A phenylalanine on a short loop between two helices, right beside a tryptophan, is the most distinctive residue of this site on a mobilization protein from Bacteroidales. Around it lies a largely helical, hydrophobic surface with charged residues at its margins. The binder is a 76-residue minibinder with three helices.

Target sequence: MQKQHDTQIHNLKEMHRQELDMKEKELSRLARIIDKAFRWFPMFREMLRMEKFCAMLGFSKEMTESLLVKKEALKCSGKIYSDQHRRNFDIKDDILRVENDPDDESRLNLTINRKPIADWFREQWHRLRYGTRVPQQEEKKSRGIKM

Starting design: MSSLLELLEGLSEKEQVLVIAALLFRAQVRRWLKAMEEADSDSSSSSESRRRRRALRRSLRRKKREFKRSVRKVLR

Every structure and every effect on binding described here is predicted by computation, not measured. Each trial makes substitutions in the binder, starting from the running best, which at first is the starting design.

## Trial 1: L5V/V74A

With L5V/V74A, the design is expected to be a much weaker binder. In helix 1, Leu5 lies against the target's Glu26 and Leu30, while Val74, near the end of helix 3, covers the target's Trp40 and Phe41. The variant cannot be placed reliably on the target. Both substitutions shorten a hydrophobic side chain, so lost packing is a plausible cause, though either could be responsible.

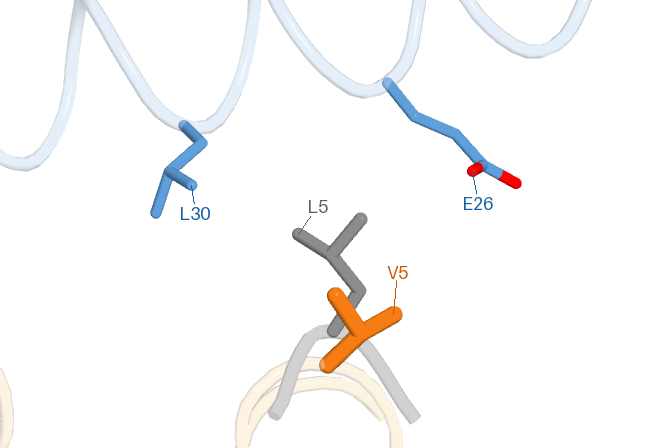
L5V laid onto the earlier pose near the target's Glu26 and Leu30, with the old side chain gray, the new one orange and target residues blue. The close-ups each come from a single predicted structure, whose polar contacts are dashed; the discussion ignores those that don't recur across predictions.

## Trial 2: V17Y/A21S

V17Y/A21S gives a far lower predicted affinity. Both positions are in helix 2, where Val17 fits against the target's Lys36, Ala37 and Trp40, and Ala21 meets its Phe41. No dependable complex emerges. Tyrosine may be too large for the valine's space, and serine brings a hydroxyl to a nonpolar contact, but the trial cannot separate these effects.

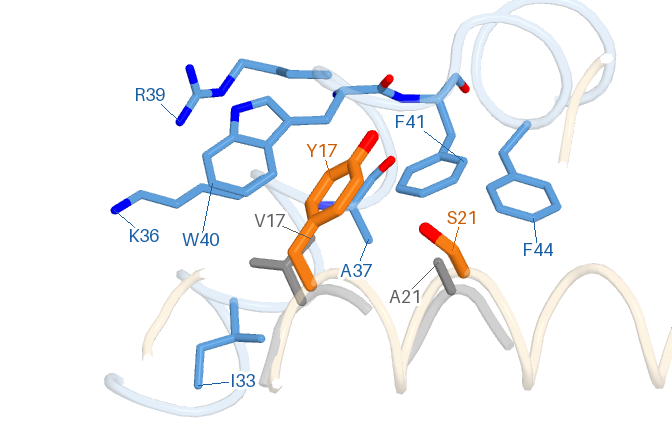
V17Y/A21S laid onto the earlier pose, with target residues including Lys36, Ala37, Trp40 and Phe41.

## Trial 3: R31N

R31N is expected to make a much weaker binder. Arg31, in helix 2, forms salt bridges with the target's Glu51 and Glu65 and rests against its Val69. With asparagine, the binding mode becomes uncertain. A short, neutral amide has neither the reach nor the charge to replace arginine, which suggests that this charged cluster anchors the helix.

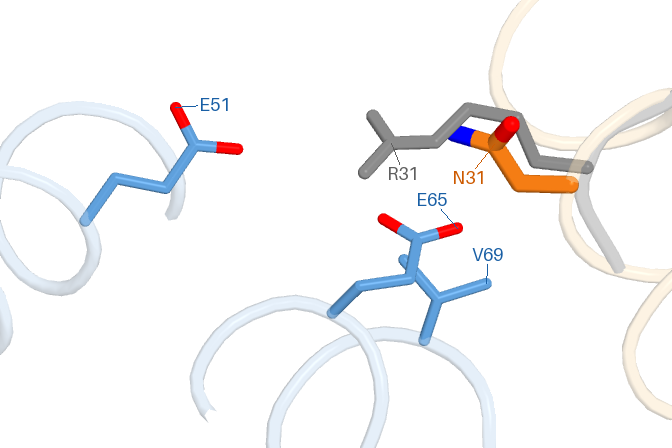
R31N laid onto the earlier pose beside the target's Glu51, Glu65 and Val69.

## Trial 4: E66M

With E66M, predicted affinity is higher. Glu66, in helix 3, holds a negative charge close to the target's Glu105. Methionine removes that charge and settles against the target's Met43, Glu105 and Ser106. The binder's neighbouring Arg65 also gains a salt bridge to Glu105, although its Leu56 loses contact with the target's Lys71. The benefit probably combines relief of repulsion with new packing. This variant becomes the running best.

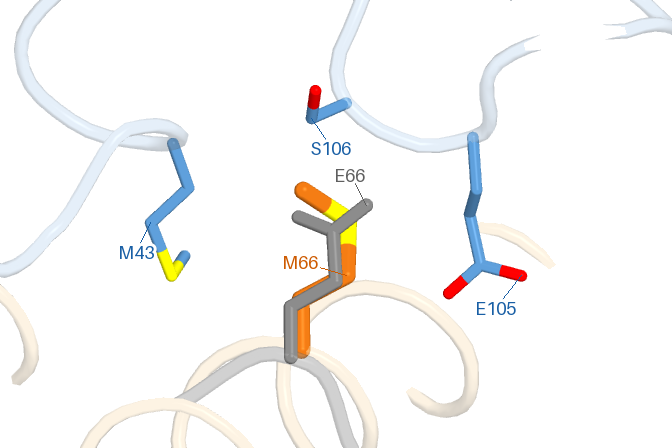
E66M with the target's Met43, Glu105 and Ser106.

## Trial 5: E13Q/L24M

For E13Q/L24M, predicted affinity is far lower. In helix 2, Glu13 makes a salt bridge to the target's Lys36 and touches its Trp40, and Leu24 sits against its Phe38 and Phe44. The variant has no trustworthy placement. Glutamine gives up the charge, and the more flexible methionine may fit the aromatic rings less well, but neither change is tested alone.

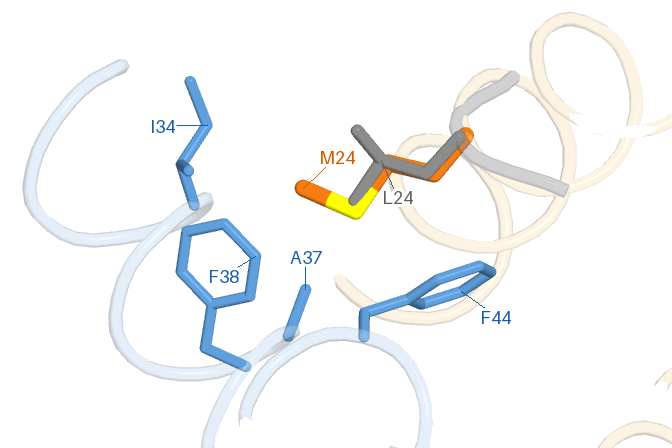
L24M among the target's Ile34, Ala37, Phe38 and Phe44.

## Trial 6: V17S/F67Y

The V17S/F67Y variant is expected to be a far weaker binder, and it yields no reliable complex. Serine strips away much of the nonpolar surface that Val17 offers the target's Lys36, Ala37 and Trp40. In helix 3, Phe67 nestles among the target's Phe41, Met43 and Phe44, where a tyrosine hydroxyl might lack a partner. Either added polar group could be the problem.

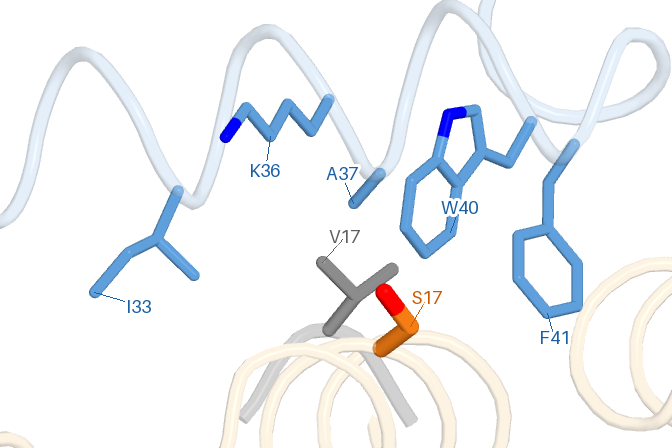
V17S laid onto the earlier pose near the target's Ile33, Lys36, Ala37, Trp40 and Phe41.

## Trial 7: V71T

V71T is expected to give a stronger binder. Val71, in helix 3, lies against the target's Phe41, whereas the similarly shaped but more polar threonine only grazes that ring. The contacts do not explain the gain, though they suggest that close packing from this position is dispensable. The running best now carries E66M/V71T.

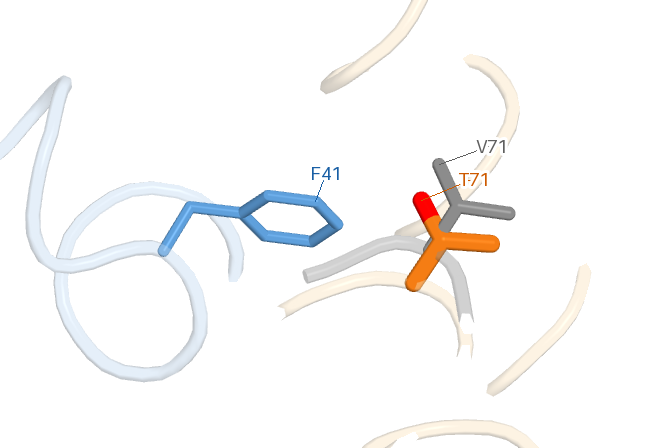
V71T beside the target's Phe41.

## Trial 8: L24F/S70G

Predicted affinity is higher with L24F/S70G. Like leucine, Phe24 contacts the target's Phe38 and Phe44, but it also reaches Met47 and Leu48. In helix 3, Ser70 leans on the target's Phe41, while glycine merely brushes that residue and Trp40.

The surrounding interface shifts as well. The binder's Gln28 and Lys63 pick up the target's Met47, and Leu8 meets Ile33. Meanwhile, the binder's Glu13 and Val17 stop packing against the target's Lys36, and Leu18 leaves Phe41. Better filling of the hydrophobic patch by Phe24 is an attractive explanation, but removing the serine side chain may matter too. Both substitutions join the running best.

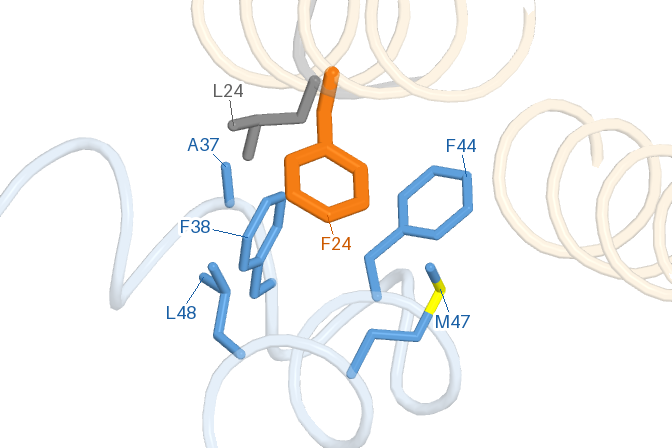
L24F with the target's Ala37, Phe38, Phe44, Met47 and Leu48.

## Trial 9: E9D/L56I

E9D/L56I lowers predicted affinity. In helix 1, Glu9 has no persistent partner, whereas Asp9 forms a salt bridge with the target's Arg29. In helix 3, Ile56 keeps the leucine's contact with the target's Lys70. The binder's Trp32 gains packing with the target's Met47 and Val69, but Arg62 loses its hydrogen bond to the target's Asn100. That loss may count, as may the poorer helix-forming tendency of both new residues. An added salt bridge evidently does not guarantee a better design.

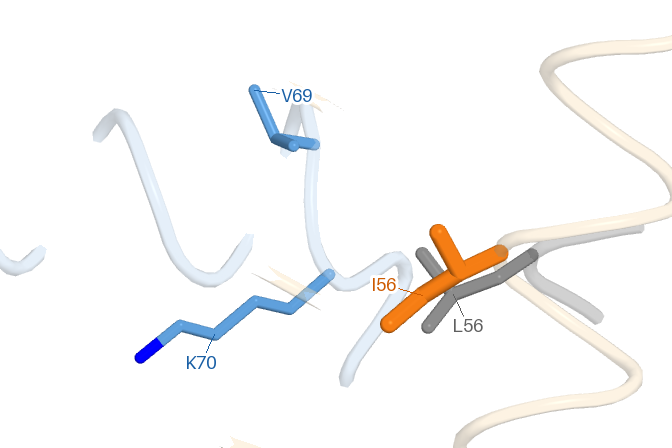
L56I near the target's Val69 and Lys70.

## Trial 10: K73L

K73L is expected to yield a weaker binder. Lys73, late in helix 3, lies against the target's Trp40, and leucine keeps that contact, so the contacts alone do not account for the decline. Lysine may suit the spot because its flexible chain can follow the ring while its charged tip stays in water.

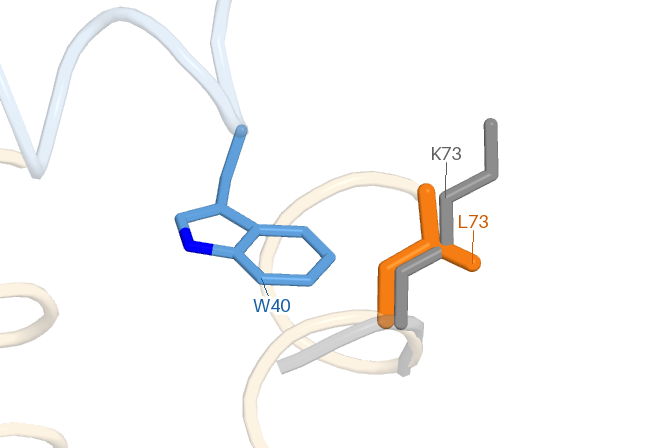
K73L against the target's Trp40.

## Trial 11: I20E

With I20E, predicted affinity falls sharply. Ile20, in helix 2, fits against the target's Ile34 and Ala37, and the glutamate variant cannot be positioned with confidence. The likely reason is that a carboxylate here would have to shed water in nonpolar surroundings, with nothing to compensate for the cost.

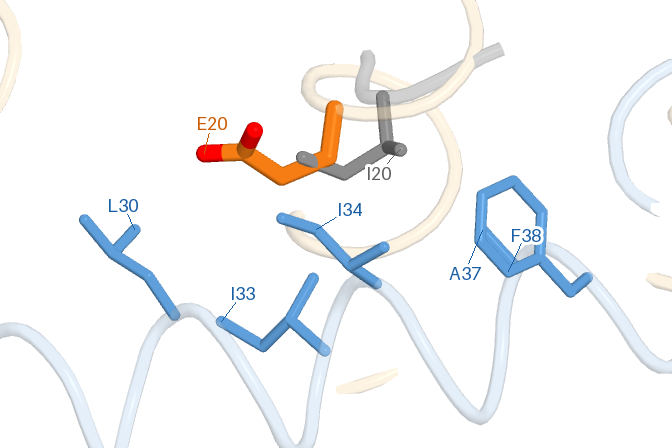
I20E among the target's Leu30, Ile33, Ile34, Ala37 and Phe38.

## Trial 12: S41A

S41A leaves predicted affinity essentially unchanged. Neither serine nor alanine at this helix 2 position makes lasting contact with the target, which fits the neutral result. The running best keeps its serine.

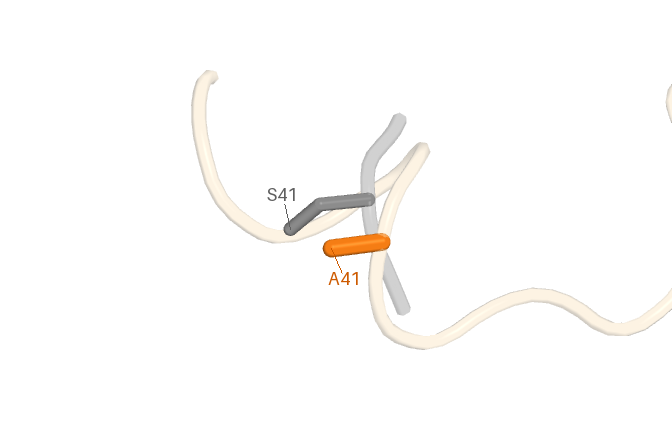
S41A, with no target residue close enough to be drawn.

## Trial 13: R52E/F67Y

R52E/F67Y is expected to produce a much weaker binder. Arg52, in helix 3, forms a salt bridge with the target's Glu72, so glutamate would replace attraction with repulsion. Tyr67 again adds a hydroxyl where phenylalanine meets the target's Phe41 and Phe44. No credible binding mode remains. Both variants containing F67Y fare badly, which casts suspicion on it, but each has another substitution that could explain the result.

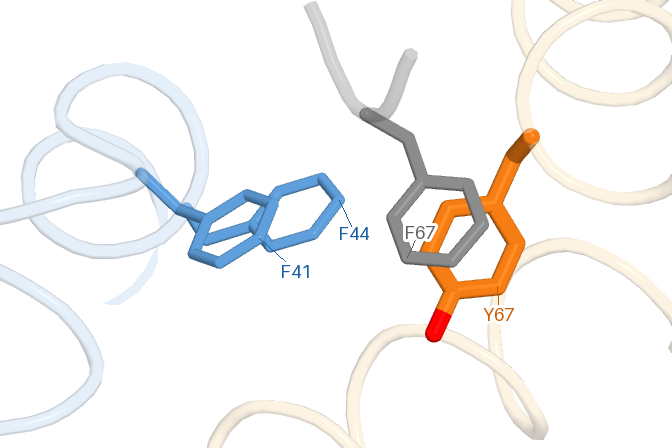
F67Y laid onto the earlier pose beside the target's Phe41 and Phe44.

## Trial 14: W32F

With W32F, predicted affinity stays about the same. In the running best, Trp32 of helix 2 only skims the target's Val69, and the smaller phenylalanine has no consistent partner. The large ring apparently contributes little here. The substitution is not carried forward.

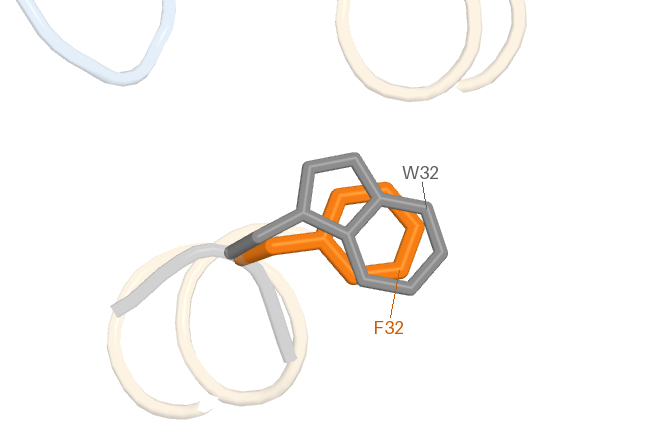
W32F, with no target residue near enough to appear.

## Trial 15: K73Y

Predicted affinity is lower for K73Y. Tyrosine preserves the lysine's contact with the target's Trp40, but the binder's Val17 loses its own contact with that ring. Since leucine also does worse here without any such loss, the shared cause may be the removal of lysine's charge or flexibility.

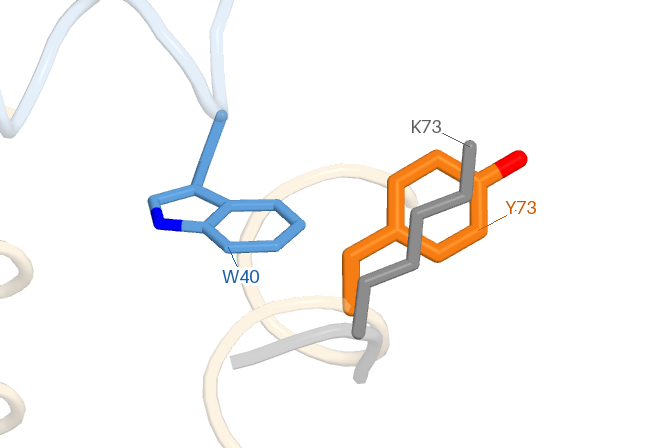
K73Y next to the target's Trp40.

## Trial 16: R69P

R69P is expected to be a far weaker binder. Arg69 forms a salt bridge with the target's Glu105, and the proline variant has no well-defined position on the target. Besides removing the charge, proline lacks the backbone NH needed for helical hydrogen bonding. It probably distorts helix 3 close to the binder's Met66 and Phe67, so the result cannot be assigned to the salt bridge alone.

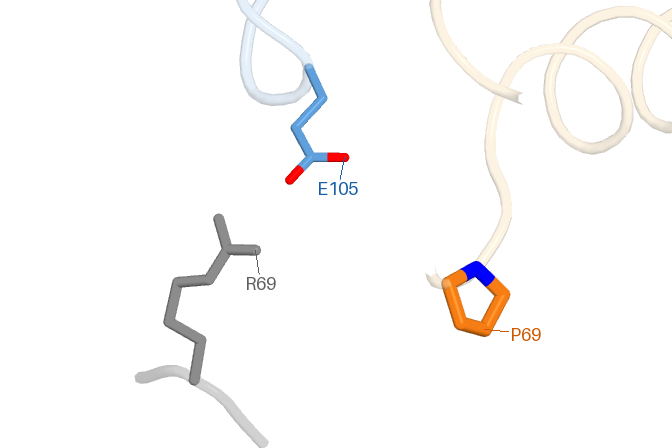
R69P laid onto the earlier pose near the target's Glu105.

## The final design

The best design overall comes from trial 8 and carries L24F/E66M/S70G/V71T. It is expected to be a much stronger binder than the starting design, and its interface is predicted with confidence.

Final design: MSSLLELLEGLSEKEQVLVIAALFFRAQVRRWLKAMEEADSDSSSSSESRRRRRALRRSLRRKKRMFKRGTRKVLR

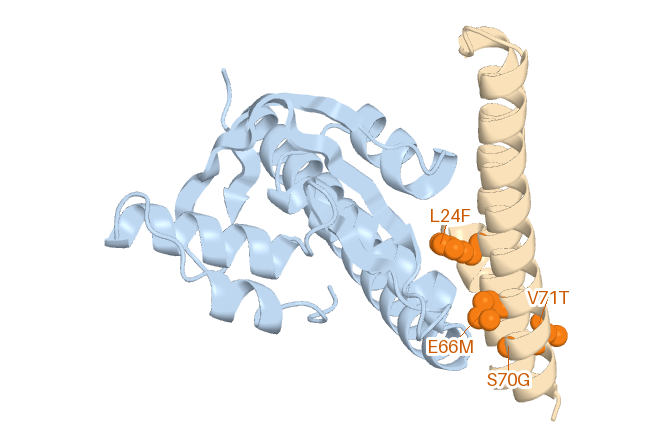
The whole final complex, with the target pale blue, the binder pale orange and side chains that differ from the start as orange spheres.

## What this target wants

The predictions favor nonpolar side chains over the target's hydrophobic face. From the binder, Ile20 covers Ile34 and Ala37, Phe24 spans Phe38, Phe44, Met47 and Leu48, and Phe67 meets Phe41 and Phe44. The binder's Val17, Ala21 and Val74 surround the target's Trp40 and Phe41, with Leu5 reaching Leu30. Of these binder positions, only 20 is tested alone, so the evidence for the others is less direct. Close to the target's Phe41, the best design uses a small glycine at 70 and threonine at 71.

At the margins, the predictions favor complementary charge. The clearest case is the binder's Arg31, facing Glu51 and Glu65. Its Arg52 pairs with the target's Glu72, and its Arg65 and Arg69 with Glu105, beside which methionine at binder position 66 does better than glutamate. Against the target's Trp40, lysine at position 73 is preferred to leucine or tyrosine, while binder positions 32 and 41 tolerate the modest changes tried.

The predictions argue against a charge at position 20, an acid near the target's Glu105, loss of Arg31 and proline within helix 3. More tentatively, they discourage shrinking the hydrophobic side chains at 5 and 74 or adding hydroxyls at 17, 21 and 67.